# Reading a minibinder interface on a DUF4232 protein

The target is a DUF4232 domain-containing protein from Alphaproteobacteria, possibly just one domain of it. The site spans several strands and their neighbouring loops.

Target sequence: MSNATHSADACQWTATTIHGIDTVNLTVKGVCQEPTPGFKLTLNPVNLPGADPSTLTLVLTAAPPTGIEPQHVTPTPVEYGQTFVLPRAHPPTNVVIFERAATVHVNAQSPGPL

Our starting minibinder has 94 residues: SRELRRKAKALIERFNAAFDEVLPHLSGPDREKVRELMKLIAISRDPSDKLILALGLAAAIAHKYPHFEGVFAEPRREAEAVLAELQAEARRQQ

Computed backbone of the complex, before any changes:
Amino acid sequence: MSNATHSADACQWTATTIHGIDTVNLTVKGVCQEPTPGFKLTLNPVNLPGADPSTLTLVLTAAPPTGIEPQHVTPTPVEYGQTFVLPRAHPPTNVVIFERAATVHVNAQSPGPL
Amino acid sequence: SRELRRKAKALIERFNAAFDEVLPHLSGPDREKVRELMKLIAISRDPSDKLILALGLAAAIAHKYPHFEGVFAEPRREAEAVLAELQAEARRQQ
Repeated sequence: MSNATHSADACQWTATTIHGIDTVNLTVKGVCQEPTPGFKLTLNPVNLPGADPSTLTLVLTAAPPTGIEPQHVTPTPVEYGQTFVLPRAHPPTNVVIFERAATVHVNAQSPGPL
Repeated sequence: SRELRRKAKALIERFNAAFDEVLPHLSGPDREKVRELMKLIAISRDPSDKLILALGLAAAIAHKYPHFEGVFAEPRREAEAVLAELQAEARRQQ
């Protein structure tokens, strides 16, 4: 009995930065369609040899629920945050989500109305 | 610590053995992708990076091929624990 969806992966990603005077706060948000409720999603950064320094690579892992769950596709959120302190650290312009083949352009947001 | 690094090395060897076990049963394109990611794991120098990549690859295989989830369950569980300790250690050291 298969209800897995193999071809359409099923995550929607956004990446935004909010710029302060000396900091940039990156937030990466995802919503992934998982086969049941109760999946736990994690994003971890990784340094790849030879990677473009303007790209942040995150690896998505998905832990299935430990108990019995109803069998219905469940939107499952995941979030990653990182603060960059200028000028020593530079925020990325792109985020690559490893193992879901997604590249997400980082959208900068100004601080609220001045 | 040396003990955490030794545990991480042993776990990477267990992951590589598990990947080799499942490789013949994957589609041709998936097999080539797994081989490429195994090369990335091999050339990464940081034990945390290696574990992060191995966990991600195992999760991707288990997601697409659920009948292989059991092959990865124990090494994934141990690797998550060791990774958490390595990350906590790194935070304490700067």

Every structure and binding effect here comes from computation, not experiment. Each step makes substitutions in the reference, the best design so far, and they carry forward only if the variant replaces it.

## 1. Leu55→Val + Glu69→Asp

Problem: Binder Leu55, on helix 3, grazes target Thr61, and Glu69, on helix 4, grazes target Pro64. Is shortening both likely to harm binding?

Solution: Yes, the predicted harm is large, and no reliable pose emerges. Valine and aspartate both suit helices less well, which may matter more than these faint contacts.

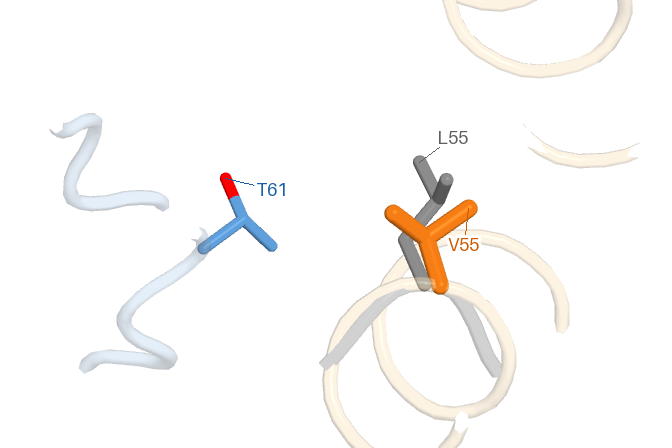
Leu55→Val overlaid on the reference pose near target Thr61, with the old side chain gray, the new orange and target residues blue. In every panel, a dashed line is a polar contact in that particular model; the discussion ignores those that don't recur across predictions.

## 2. Leu57→Ala

Problem: Binder Leu57, on helix 3, has no consistent target contact. Can you tell me if alanine compromises binding?

Solution: It doesn't; predicted binding strengthens greatly, and this becomes the reference. Ala57 has no steady partner either, but binder Ala60 leaves target Glu99 for Arg100, which binder His63 also meets. Removing bulk may let the helix settle differently.

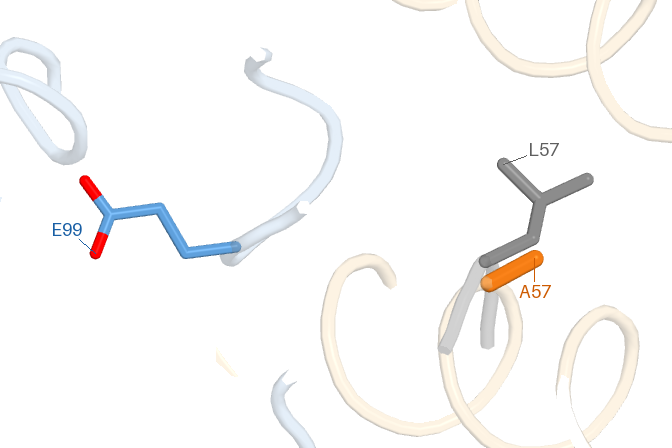
Leu57→Ala, shown with target Glu99.

## 3. Ala60→Ser

Problem: Binder Ala60, on helix 3, rests against target Arg100 and Ala101. Would you expect serine to destabilise the complex?

Solution: Yes, the modelled complex is much less stable. The binder shifts, Ser60 only brushes target Glu99, and binder His63 loses target Arg100. A hydroxyl may be costly to bury here.

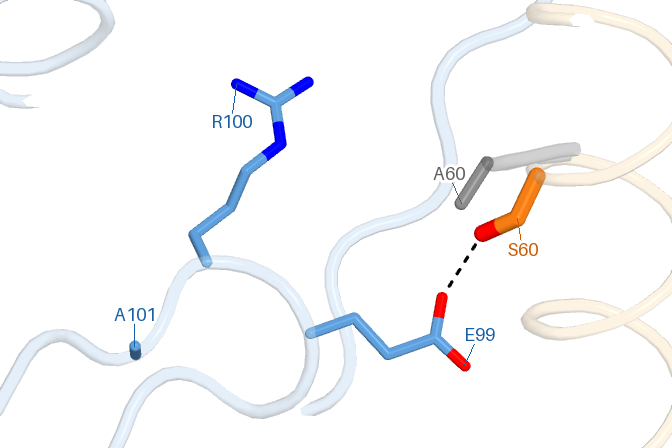
Ala60→Ser with target Glu99, Arg100 and Ala101.

## 4. Ile52→Tyr + Arg76→Ala

Problem: Binder Ile52, on helix 3, nestles against target Asn44, Val46 and Val59. Binder Arg76, on helix 4, hydrogen-bonds to target Ala62's backbone. Is this pair likely to be harmful?

Solution: Yes, it is predicted to be very harmful, leaving no dependable pose. Tyrosine may crowd the valines, and alanine cannot supply the hydrogen bond, but we cannot separate the effects.

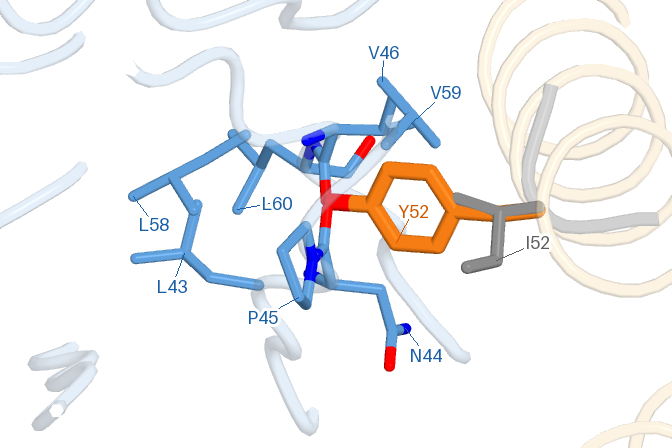
Ile52→Tyr overlaid on the reference pose, with target Asn44, Val46 and Val59.

## 5. Asp49→Phe + Leu55→Thr

Problem: On binder helix 3, Asp49 leans on target Val46 and Leu55 brushes target Thr61. Do these substitutions compromise binding?

Solution: Yes, predicted binding is badly compromised, and the binder's placement becomes uncertain. Phenylalanine may be too bulky beside the target loop, or threonine, branched near the backbone, may weaken the helix.

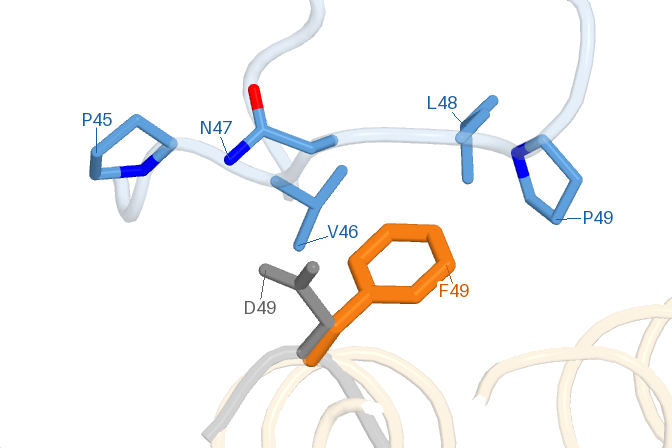
Asp49→Phe overlaid on the reference pose, with target Val46, Asn47 and Leu48.

## 6. Asp49→Pro + Leu53→Met

Problem: Binder Asp49 contacts target Val46, while Leu53, a turn along the helix, contacts target Leu48. Would you expect this pair to destabilise the complex?

Solution: Yes, severe destabilisation is predicted, with no convincing pose. Proline restricts the backbone and methionine is more flexible than leucine, so either might loosen the fit against this loop.

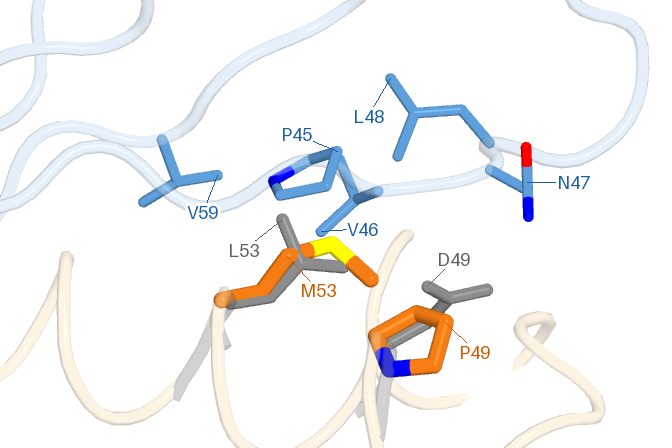
Asp49→Pro + Leu53→Met overlaid on the reference pose, with target Val46, Asn47 and Leu48.

## 7. Lys33→Asp + Ala59→Asn

Problem: Binder Lys33, on helix 2, lies against target Ala101, and Ala59, on helix 3, skims target Thr61 and Ala62. Are these substitutions likely to harm binding?

Solution: Yes, computed binding is far poorer, and the pose is unresolved. Aspartate might repel nearby target Glu99, or asparagine might fit badly against the strand.

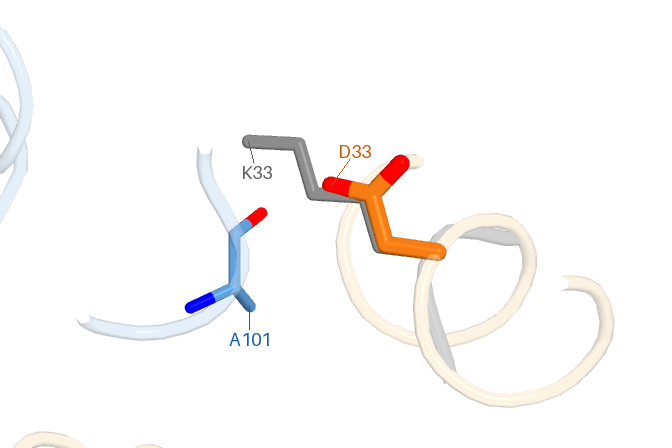
Lys33→Asp overlaid on the reference pose, with target Ala101.

## 8. Lys33→Phe + Ala60→Phe

Problem: Binder Lys33 touches target Ala101, and binder Ala60 touches target Arg100 and Ala101. Can you tell me if two phenylalanines compromise binding?

Solution: Yes, predicted binding falls sharply. Both rings meet target Glu99, and binder Leu40 reaches target Leu48. Hemming in a carboxylate with nonpolar rings probably costs it water without offering a charged partner.

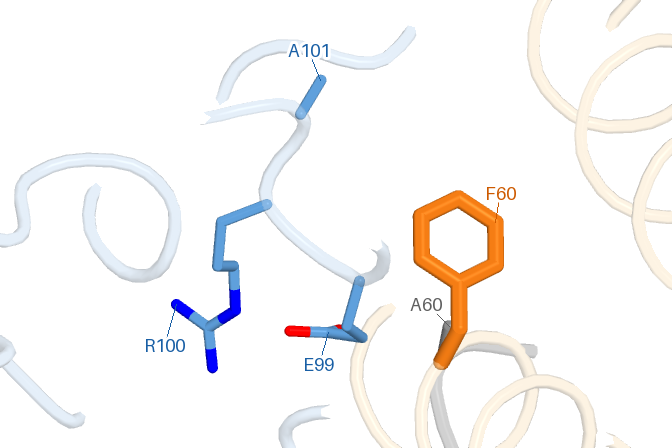
Ala60→Phe with target Glu99, Arg100 and Ala101.

## 9. Leu55→Met + Leu83→Glu

Problem: Binder Leu55 just reaches target Thr61, and Leu83, on helix 4, just reaches target Asn44. Would you expect replacing both to destabilise the complex?

Solution: Yes, the modelled complex fares far worse and has no trustworthy pose. Such light contacts do not explain this; the leucines may help hold the binder's own helices together.

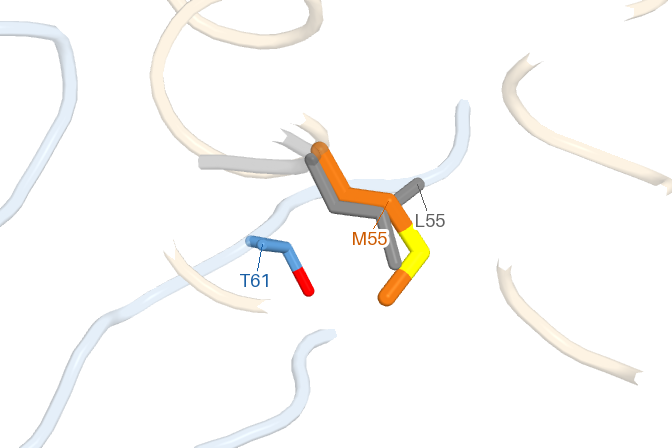
Leu55→Met overlaid on the reference pose, with target Thr61.

## 10. Ala59→Gly + Leu83→His

Problem: Binder Ala59 lightly touches target Thr61 and Ala62, and binder Leu83 skims target Asn44. Is this pair likely to be harmful?

Solution: Yes, the predicted loss is large. Gly59 keeps no regular contact, His83 still skims target Asn44, and binder Gln87 loses its hydrogen bond to that asparagine. Glycine may loosen helix 3, or histidine may disturb Gln87.

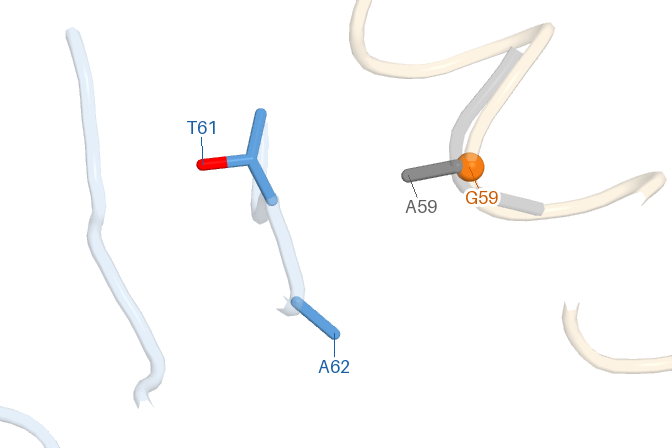
Ala59→Gly with target Thr61 and Ala62.

## 11. Gly56→Arg

Problem: Binder Gly56, on helix 3, grazes target Val59, Leu60 and Thr61. Does arginine compromise binding?

Solution: Yes, modelled binding suffers heavily. Arg56 contacts target Val59 and forms a salt bridge with target Glu99, but the binder shifts, and its Ala60 and His63 lose target Arg100. The new charge pair apparently cannot repay the disturbed fit.

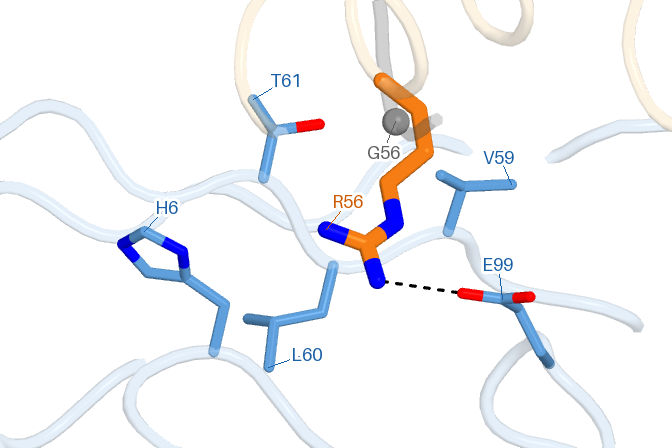
Gly56→Arg with target Val59, Leu60, Thr61 and Glu99.

## 12. Gly56→Ala

Problem: Take the same binder glycine, facing target Val59, Leu60 and Thr61. Would you expect alanine to destabilise the complex?

Solution: Yes, strong destabilisation is predicted, without a credible pose. Alanine usually favours helices, so this result and the arginine together suggest that the helix passes too close to the strand to allow a side chain.

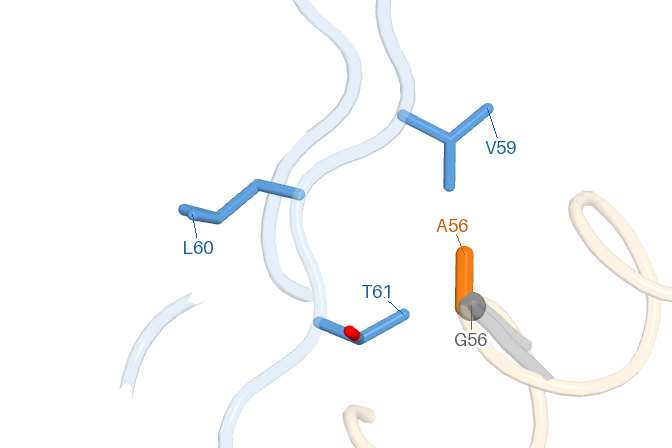
Gly56→Ala overlaid on the reference pose, with target Val59, Leu60 and Thr61.

## 13. Leu53→Tyr

Problem: Binder Leu53 sits against target Leu48. Is tyrosine likely to harm binding?

Solution: Yes, predicted binding is much weaker, with no clear placement. The surrounding target Val46, Leu48, Val59 and Phe98 are hydrophobic and probably accommodate leucine better than a rigid, hydroxyl-tipped ring.

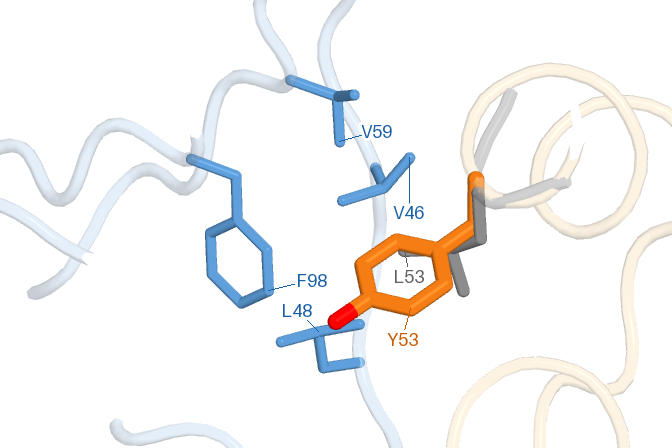
Leu53→Tyr overlaid on the reference pose, with target Val46, Leu48, Val59 and Phe98.

## 14. Arg76→Lys

Problem: Binder Arg76 hydrogen-bonds to the backbone of target Ala62. Can you tell me if lysine compromises binding?

Solution: Yes, predicted binding weakens. Lysine keeps the charge and the hydrogen bond, yet binder Ala60 and His63 lose target Arg100. The local contacts do not explain the decline.

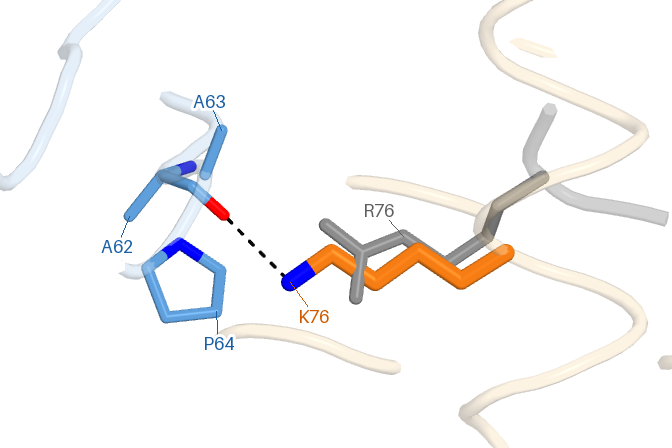
Arg76→Lys with target Ala62, Ala63 and Pro64.

## 15. Leu37→Arg

Problem: Binder Leu37, on helix 2, rests on target Phe98. Would you expect arginine to destabilise the complex?

Solution: No, the complex is predicted to be far more stable, and this becomes the reference. Arg37 keeps the Phe98 contact and also lies against target Glu99, forming a salt bridge. Binder Ala60 returns to Glu99, while it and His63 release target Arg100. Arginine's hydrocarbon stem plausibly stands in for leucine while its tip pairs with the acid.

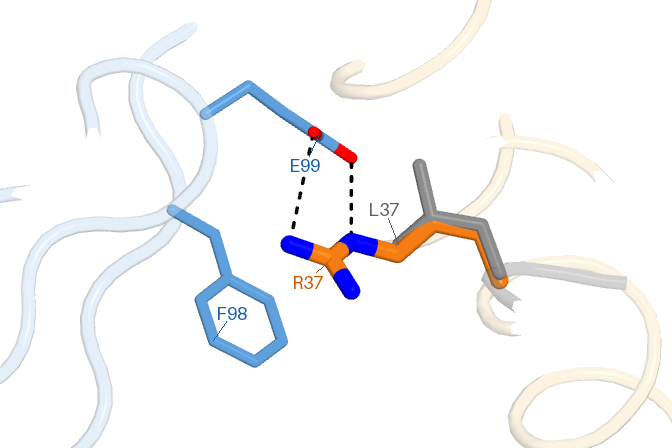
Leu37→Arg with target Phe98 and Glu99.

## 16. Ile52→Trp + Leu55→Thr

Problem: Binder Ile52 contacts target Asn44, Val46 and Val59, and binder Leu55 grazes target Thr61. Is this pair likely to be harmful?

Solution: Yes, computed binding is far worse. The binder adopts a different pose, with Trp52 against target Thr17, His19, Val24, Pro91 and Thr93, and Thr55 without a steady partner. Tryptophan may not fit the original patch, though threonine could share the blame.

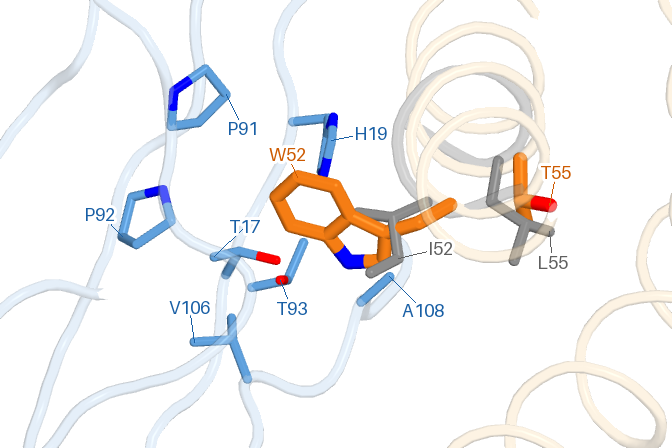
Ile52→Trp + Leu55→Thr, the old binder overlaid on the variant's pose, with target Thr17, His19, Pro91 and Thr93.

## 17. Ala59→Ser + Arg76→Thr

Problem: Binder Ala59 now rests on target Thr61, and binder Arg76 hydrogen-bonds to target Ala62's backbone. Do these substitutions compromise binding?

Solution: They don't; predicted binding strengthens, and both enter the reference. Thr76 makes no lasting target contact, but Ser59 stays against Thr61 and takes over the bond to Ala62. A short donor may cost less to immobilise than arginine, though neither substitution is tested alone.

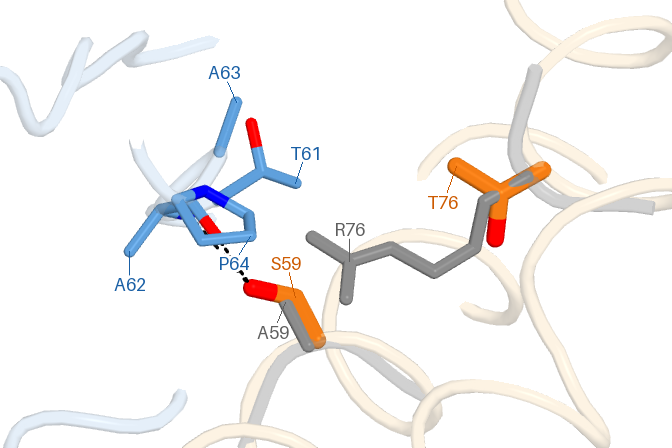
Ala59→Ser + Arg76→Thr with target Thr61, Ala62, Ala63 and Pro64.

## What this target wants

The best design carries Leu37→Arg + Leu57→Ala + Ala59→Ser + Arg76→Thr. It is predicted to bind far better than the start, through a confidently modelled interface.

Final sequence: SRELRRKAKALIERFNAAFDEVLPHLSGPDREKVRERMKLIAISRDPSDKLILALGAASAIAHKYPHFEGVFAEPTREAEAVLAELQAEARRQQ

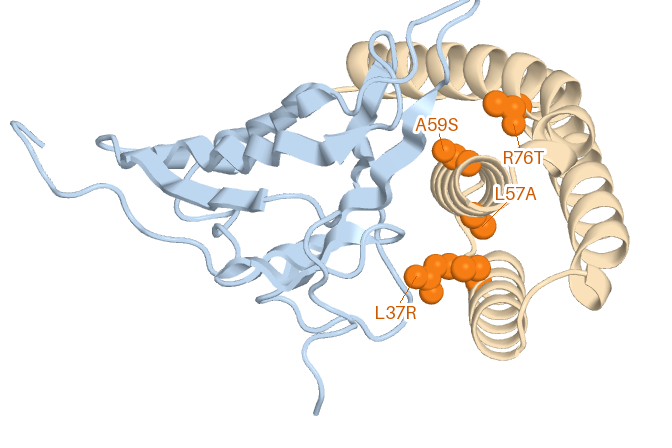
The final complex, with the target pale blue, the binder pale orange and side chains that differ from the start as orange spheres.

Along binder helix 3, the predictions favour medium-sized aliphatic side chains: Ile52 against target Val46 and Val59, and Leu53 against target Val46, Leu48 and Phe98. Further along, they favour small binder residues: Gly56, Ala57, Ala60 and, in company with Thr76, a Ser59 that bonds to the target backbone. On helix 2 they favour positive charge facing target Glu99, which pairs with binder Lys33 and Arg37.

Around this centre, binder Leu40 and Ile43 cover target Phe98 and Pro49, while binder Asp49, His63 and Gln87 hydrogen-bond to target Asn47, Glu34 and Asn44, respectively.

The predictions argue against a side chain at binder position 56, tyrosine at 53, serine at 60 and lysine at 76. Aromatic rings at 33, 49, 52 or 60 and replacements of Leu55 or Leu83 also look risky, although that evidence comes only from paired substitutions.